# Shaping a nanobody against a SnoaL-like domain protein

The target is a SnoaL-like domain protein from Crateriforma conspicua, and the binder is a nanobody.

Target sequence: MNEAEVKATVDRFIDAWNAKDLASFAECFVEDGDFVNVVAQKAEGSDAIAKMHKHAFETVQSKSTLSLERLDIRELSDRLAGVDFWWKVVGSVSPEGEPMPERTGLIYFVIDSDEGKIVSGRNADYSEKRY

Starting nanobody: QVQLQESGGGLVQAGGSLRLSCVASGRISGSSYLVWFRQAPGKERKFVAAIFLGYTYYAESVKGRFTISRDNAKNTVHLQMNSLKPEDTAVYYCHSYDYFKGDDYWGKGTQVTVSS

Predicted structure:
């Protein structure tokens, strides 16, 4: 597993998300990749994954910034990595443009380091204790 | 298509409390922004409070007095309004926006009148 390529793949994801660019965002994923969002909805295929984020990129996330808080990489095979991507988003707005609090969460990625692309993503969003 | 209906408005003396409810006719996604707005006669509609995935945000004029909450099981959002002032007099509207689908729904509003 090529750790430098895993880190580069994560960087491209962050850049595409911050650019709010659907084509670049889709390119982060293998064509038959999948992604599960914070409400357990699943998108299958890189185009579907990008479409899943379209409305947010155009509205509530149009001015926001995604950043990496922590990255944990685990070798799964000679080409695959499991990645804990601990994210923060600041500068989100309501649909009417009102400032919203920062959010944090975790995406688990499976990354193919030979292709430099994401195979699978699972997102969890948390803001407070949930007892 | 989802329809939103507000209730719980009325006439109250300054310093009093009201609890507004907004009930949706269909399921609202867990990823929806739920927002309260208010509009006084002849004025622009103004933001009051929002809730999204448990995150809350309030207009400065209502912080500490109003609390927004969501009951997913009953498909309802609430606005608890305490220490009411005459300047809180307005029609209060609820609004829903789906983060992923972009669906956008408005209620018809409920009147709140705060007498001095």
């Amino acid at each position: 597993m090529n750790e430098a390529e895993v880190k580069a793949t994560v960087d491209r994801f962050i850049d595409a998300w911050n650019a709010k660019d659907l084509a670049s965002f889709a390119e982060c994923f293998v064509e038959d990749g999948d992604f599960v969002n914070v409400v357990a909805q699943k998108a299958e295929g890189s185009d579907a994954i990008a479409k899943m984020h379209k409305h947010a990129f155009e509205t509530v996330q149009s001015k926001s910034t995604l950043s990496l808080e922590r990255l944990d990489i685990r070798e799964l095979s000679d080409r695959l990595a499991g990645v804990d991507f601990w994210w923060k988003v600041v500068g989100s707005v309501s649909p009417e443009g009102e400032p919203m609090p920062e959010r944090t969460g975790l995406i688990y990625f499976v990354i193919d380091s030979d292709e430099g692309k994401i195979v699978s993503g699972r997102n969890a969003d948390y803001s407070e204790k949930r007892y | 298509q989802v329809q939103l209906q507000e209730s719980g408005g009325g006439l109250v003396q300054a310093g009093g409390s009201l609890r507004l409810s907004c009930v949706a006719s269909g399921r609202i996604s867990g990823s929806s922004y739920l927002v309260w707005f208010r509009q006084a006669p002849g004025k622009e509609r103004k933001f009051v409070a929002a809730i999204f995935l448990g995150y809350t945000y309030y207009a400065e004029s209502v912080k500490g007095r109003f609390t927004i909450s969501r009951d997913n099981a009953k498909n309802t959002v609430h606005l608890q309004m305490n220490s009411l002032k005459p300047e809180d007099t307005a029609v209060y509207y609820c609004h829903s926006y789906d983060y992923f689908k972009g669906d956008d729904y408005w209620g018809k509003g409920t009147q709140v009148t705060v007498s001095s």

Numbering runs sequentially along each chain, with no antibody scheme. The site on the target spans the helix bearing M52, H55 and A56, the neighbouring V60 and Q61, a patch around N37 and V39, the loop from S94 to E102, and strand residues R103 and D125.

All structures and outcomes here are computed predictions, untested by experiment. Each round makes replacements in the template, the best design so far, and is judged against it.

## The CDR3 tip and CDR1

What do Y99F and F100W do together? The variant underperforms in silico. The binder's Y99 lies against target A56, V60 and Q61 and hydrogen-bonds to Q61, whereas F99, lacking the hydroxyl, keeps only V60. The bulkier W100 retains target N37 and M52 but trades V39 for H53. Either change could be responsible.

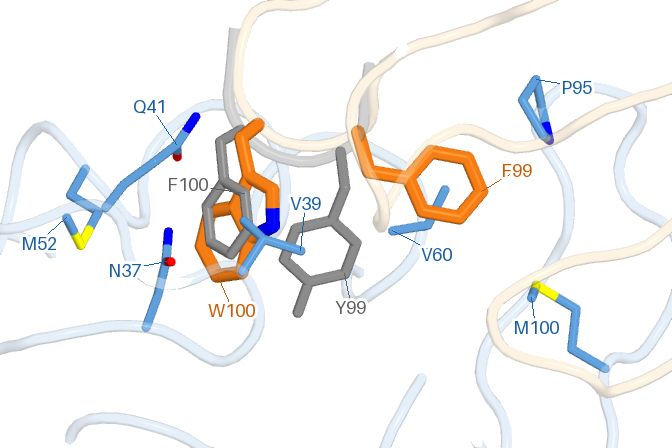
Y99F and F100W near target N37, V39, M52 and V60, with old side chains gray, new ones orange and target residues blue. Each close-up shows one of several predicted models, with close polar atoms joined by dashes; the text goes by what most predictions agree on, which may be fewer bonds.

How does Y33F fare alongside F100R? Predicted affinity falls sharply, and the binder cannot be placed reliably. In the template, Y33 of CDR1 nestles among target V60, S94, P95 and M100, while F100 meets target N37, V39 and M52. Arginine may be poorly suited to that uncharged patch.

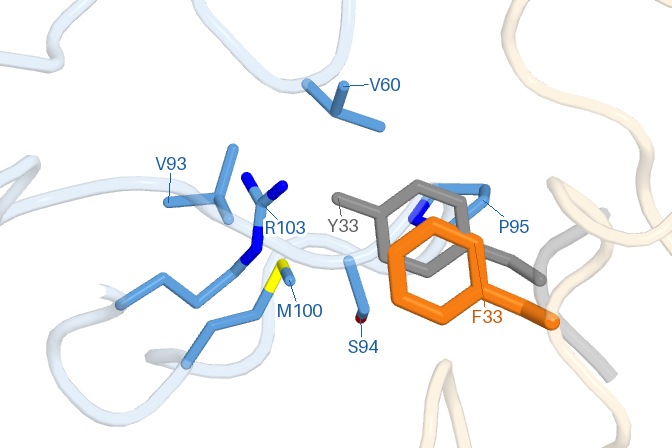
Y33F with target V60, S94, P95 and M100.

And Y33F alone? It outperforms in silico and becomes the template. F33 keeps the same target neighbours, and this mostly nonpolar pocket may have little use for a hydroxyl. Nearby, the binder's F52 gains target M100, while its H95 loses a hydrogen bond to target E96. The result points to F100R as the problem in the previous round.

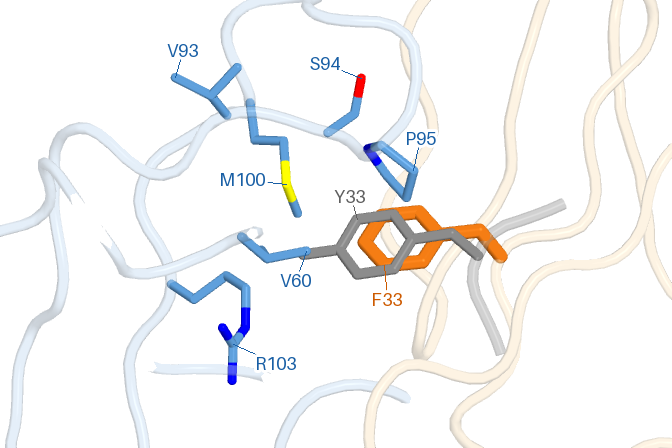
Y33F beside target V60, S94, P95 and M100.

## CDR2, CDR3 and the target helix

What follows from F52Y with D98T? The design is predicted to bind much more weakly, with no dependable docking. The template's F52, in CDR2, rests against target M100 and R103, whereas its D98 only grazes target H55. An added hydroxyl might crowd position 52, but D98 could also matter to the shape of CDR3.

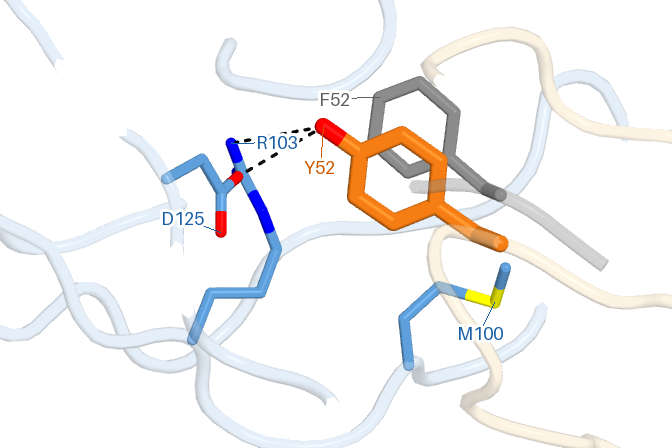
F52Y with target M100, R103 and D125.

How do F33Y, F52Q and F100M combine? They underperform badly in silico, leaving the binder's placement uncertain. The set restores the hydroxyl at 33 and removes both the ring facing target M100 and R103 and the ring facing target N37 and V39. Losing that flat surface is a plausible cause, though no single replacement can be blamed.

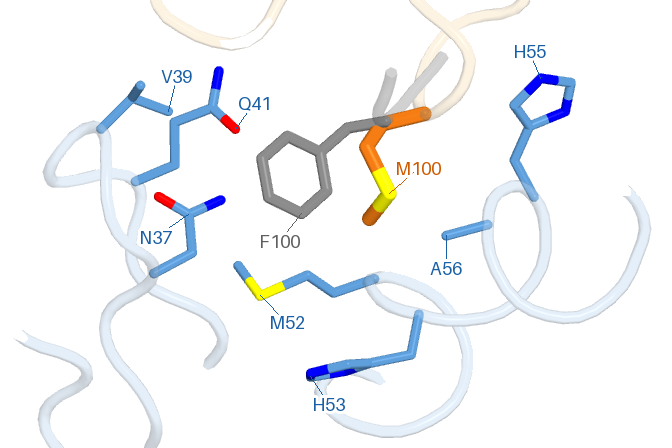
F100M, with the variant laid onto the earlier design's pose, near target N37, V39 and M52.

What about Y97H and K101T in CDR3? Predicted affinity rises, and both enter the template. Like the tyrosine before it, H97 hydrogen-bonds to target H55 and leans on target P95. The binder's residue 101 only brushes target H55, whether lysine or threonine. These unchanged contacts explain neither the gain nor which replacement brings it.

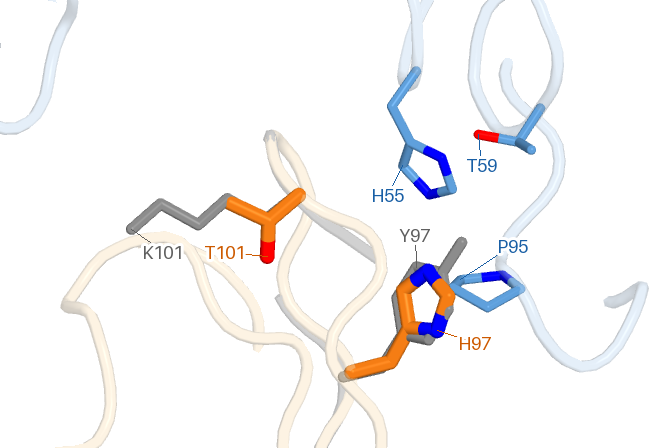
Y97H and K101T with target H55, T59 and P95.

## Along the target's S94 to E102 loop

What happens when F33M swaps a ring for a flexible chain? Predicted affinity holds about level, so the template keeps F33. Methionine reaches the same target residues, V60, S94, P95 and M100, although the binder's Y57 loses its hydrogen bond to target E96. The pocket appears to accept a nonpolar side chain that is not aromatic.

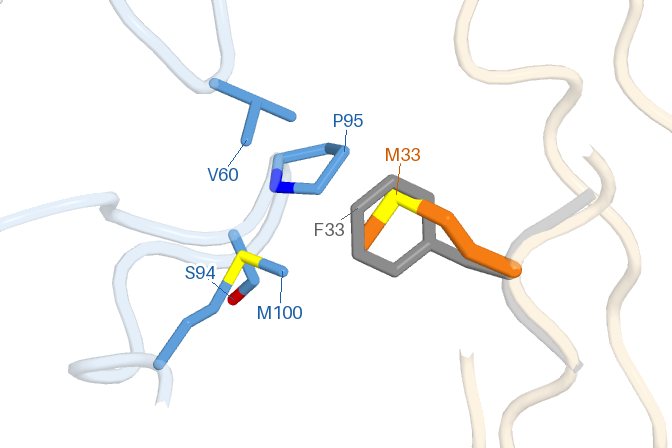
F33M among target V60, S94, P95 and M100.

How does the loop respond to Y57E in CDR2? The variant is predicted to bind far more weakly. The binder's Y57 lies along target S94, E98 and P101 and hydrogen-bonds to E96, but glutamate merely skims target P99, M100 and P101. It probably offers too little surface, and it brings negative charge to a loop that is already acidic.

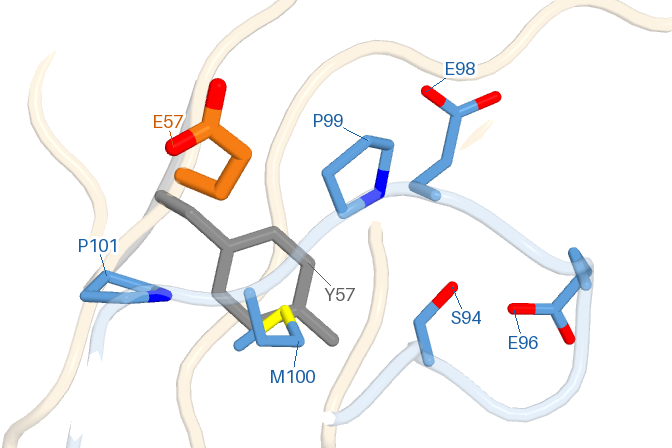
Y57E with target S94, E96, E98, P99, M100 and P101.

What comes of Y55S with T101I? The pair performs much like the template in silico and is not kept. The binder's Y55 covers target P101, R103 and S127 and hydrogen-bonds to D125 and the T104 backbone. Serine instead hydrogen-bonds to target R103 and E128, and the binder's L53 gains contact with R103, which may compensate. I101 stays at the fringe of target H55.

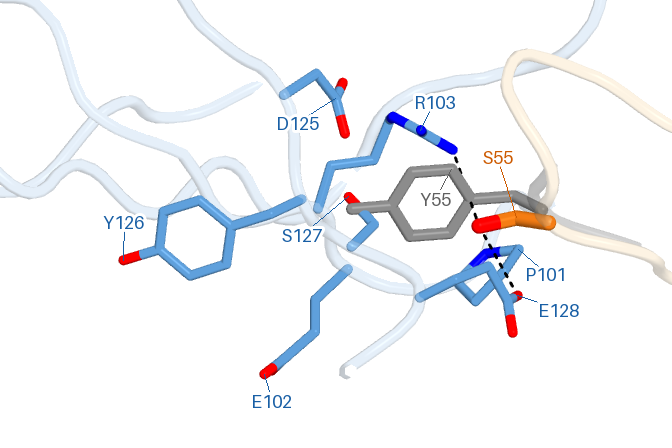
Y55S near target P101, R103, D125, S127 and E128.

Where do F33L and Y57D lead? Predicted affinity drops steeply, and no trustworthy complex emerges. Aspartate removes the ring lying along target S94, E98 and P101 and adds an acid, so it may repeat the trouble seen with Y57E. Leucine's fit between target V60 and M100 cannot be judged separately.

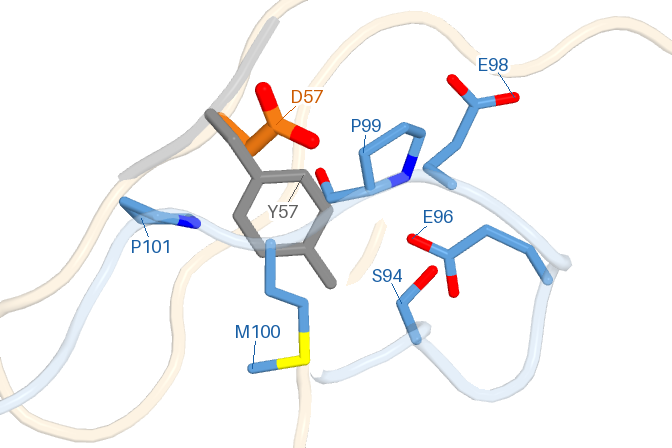
Y57D, with the variant laid onto the earlier design's pose, beside target E96, E98 and P101.

What is the effect of A50I, F52I and Y99F? The trio falls far behind in silico, without a convincing docked position. The template's small A50 scarcely reaches target E96, and isoleucine adds bulk there. The other replacements remove the ring against target M100 and R103 and the hydroxyl that bonds to target Q61. Any of these could contribute.

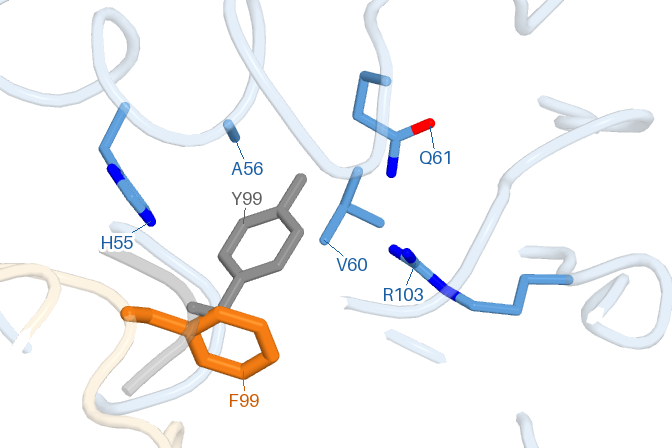
Y99F, with the variant laid onto the earlier design's pose, near target A56, V60 and Q61.

## The surfaces around target M100 and R103

How does the larger ring of F33W fare? Much weaker binding is predicted. W33 still meets target V60, S94, P95 and M100, but its neighbours suffer: the binder's F52 loses target R103, and its F47 and Y57 lose target E96. Although the binder's Y55 gains a hydrogen bond to target S127, the indole seems too large to fit without disturbing its surroundings.

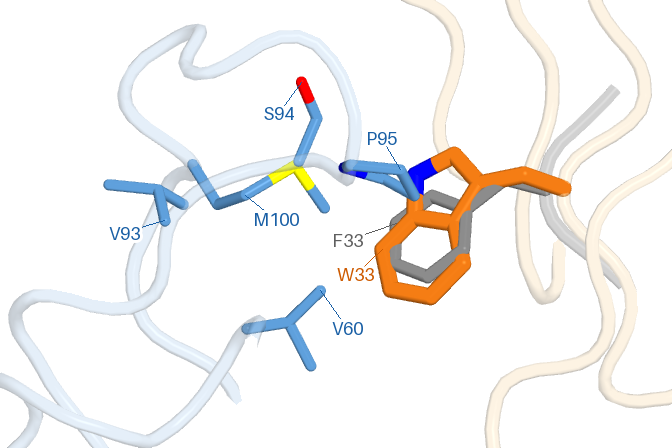
F33W among target V60, S94, P95 and M100.

What does F33Y do when paired with T101L? Predicted affinity is essentially unchanged, and the template stands. Y33 keeps target V60, S94 and P95 but not M100, and the binder's F52 loses target M100 and R103. L101 hardly reaches target H55. Phenylalanine's earlier advantage over tyrosine may therefore depend on context, or be masked by T101L.

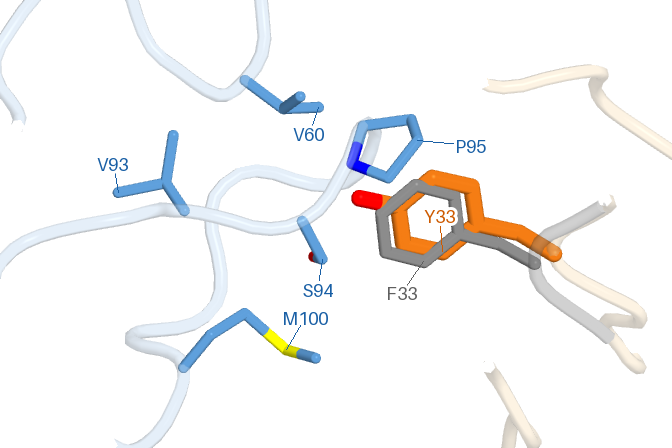
F33Y with target V60, S94, P95 and M100.

What happens when F52E puts an acid beside target R103? The design underperforms by a wide margin in silico. E52 forms a salt bridge with R103, but it gives up target M100 and the whole binder shifts. The binder's F33 leaves target S94 and M100 and picks up H55, while its S31 loses target V39. The charge pair apparently cannot make up for the lost nonpolar contact.

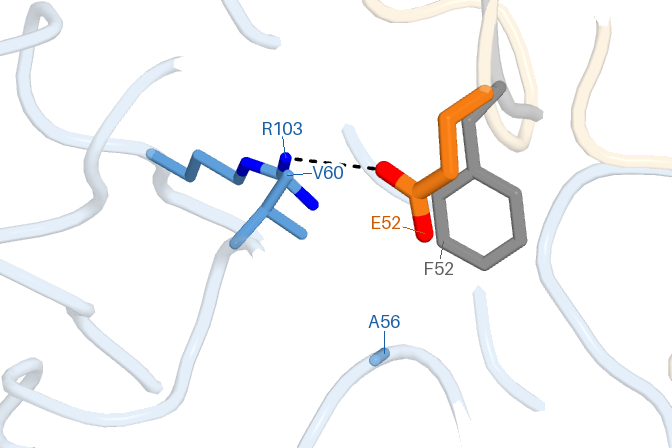
F52E, with the old binder laid onto the new pose, near target A56, V60 and R103.

## The target's N37 patch and P101 edge

What does F100L do at the tip of CDR3? Predicted affinity falls a long way. The binder's F100 presses against target N37 and M52, whereas leucine only skirts N37, V39, Q41, M52 and H55. The binder's F52 also loses target R103, and its L53 loses target V38. Hydrophobicity alone seems insufficient here, and a ring's reach and flat face probably matter.

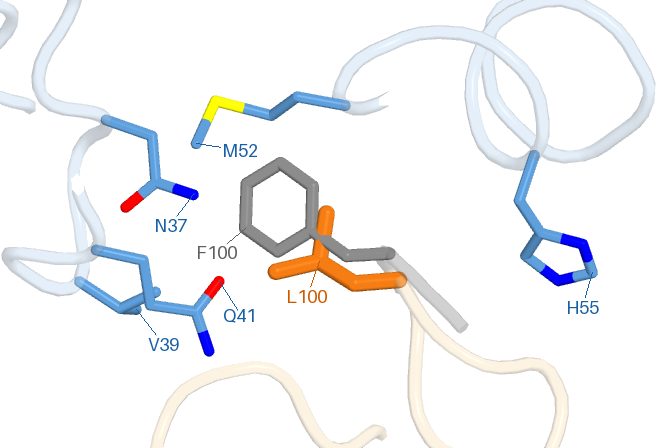
F100L near target N37, V39, Q41, M52 and H55.

How does F100L fare with Y57W and T101I added? This variant too is predicted to bind far more weakly. L100 again sits loosely by target N37 and M52, and I101 stays marginal to target H55. W57 lies on target S94, M100 and P101, without tyrosine's hydrogen bond to E96. Since F100L causes a large drop by itself, this round says little about tryptophan.

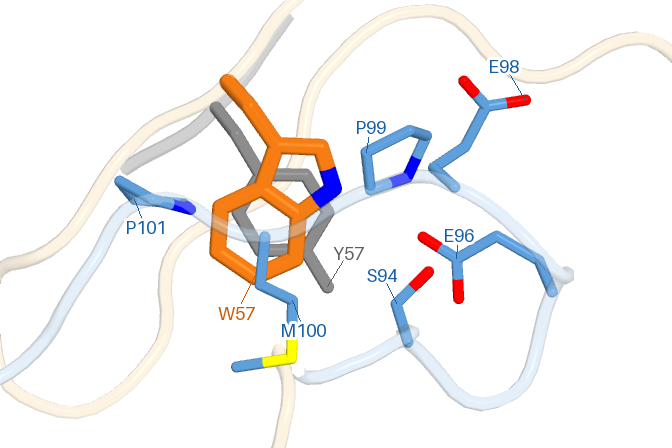
Y57W with target S94, E96, M100 and P101.

What results from F33M, Y57W and F100Y? The combination outperforms in silico, and all three replacements join the template. M33 contacts target S94, P95 and M100 but no longer V60. W57 covers target M100 and P101, giving up S94, E96 and E98. Y100 keeps target N37 and M52 and adds V39. F33M was neutral alone, so the gain may come from the new rings, but neither is tested by itself.

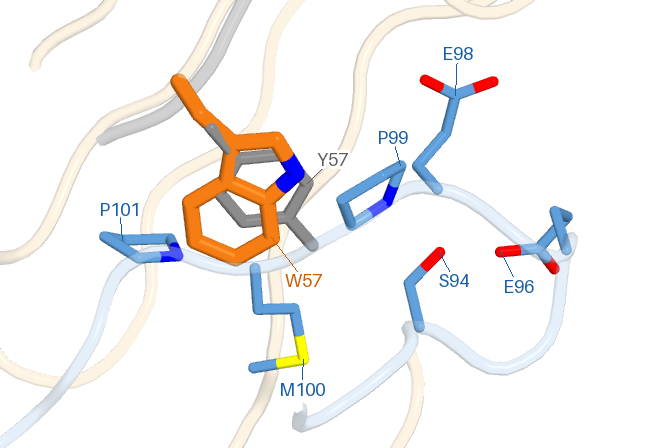
Y57W beside target E96, E98, M100 and P101.

## The assembled interface

That design is the best overall. It carries Y33M, Y57W, Y97H, F100Y and K101T, has a confidently modelled interface, and is predicted to bind far more tightly than the starting nanobody.

Final nanobody: QVQLQESGGGLVQAGGSLRLSCVASGRISGSSMLVWFRQAPGKERKFVAAIFLGYTWYAESVKGRFTISRDNAKNTVHLQMNSLKPEDTAVYYCHSHDYYTGDDYWGKGTQVTVSS

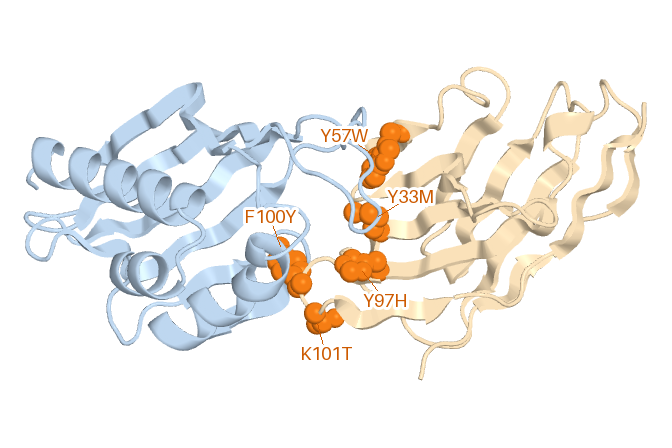
The whole final complex, with the target pale blue, the binder pale orange and side chains that differ from the start as orange spheres.

## What this target wants from a binder

The predictions favor nonpolar cover around target P95, M100 and P101. At binder position 33 that means phenylalanine or methionine, with tyrosine tolerated and tryptophan best avoided. At binder position 52 they favor phenylalanine against target M100 and R103, even over a salt bridge, though the other alternatives appear only in combinations. Binder position 57 does best with tyrosine or tryptophan, and poorly with an acid facing the acidic loop.

In the binder's CDR3, the predictions favor phenylalanine or tyrosine at 100, against target N37, V39 and M52. Leucine fares badly there, and designs containing arginine, methionine or tryptophan also lose ground. Tyrosine at 99 supplies a hydrogen bond to target Q61, and histidine at 97 supplies one to target H55, though neither is tested in isolation.

Binder positions 55 and 101 look more forgiving: serine can stand in for Y55 in the one pairing tried, and 101 stays at the edge of the interface. Overall, the predictions favor side chains sized to fit, with rings kept at binder positions 52, 57 and 100 and no charge in their place.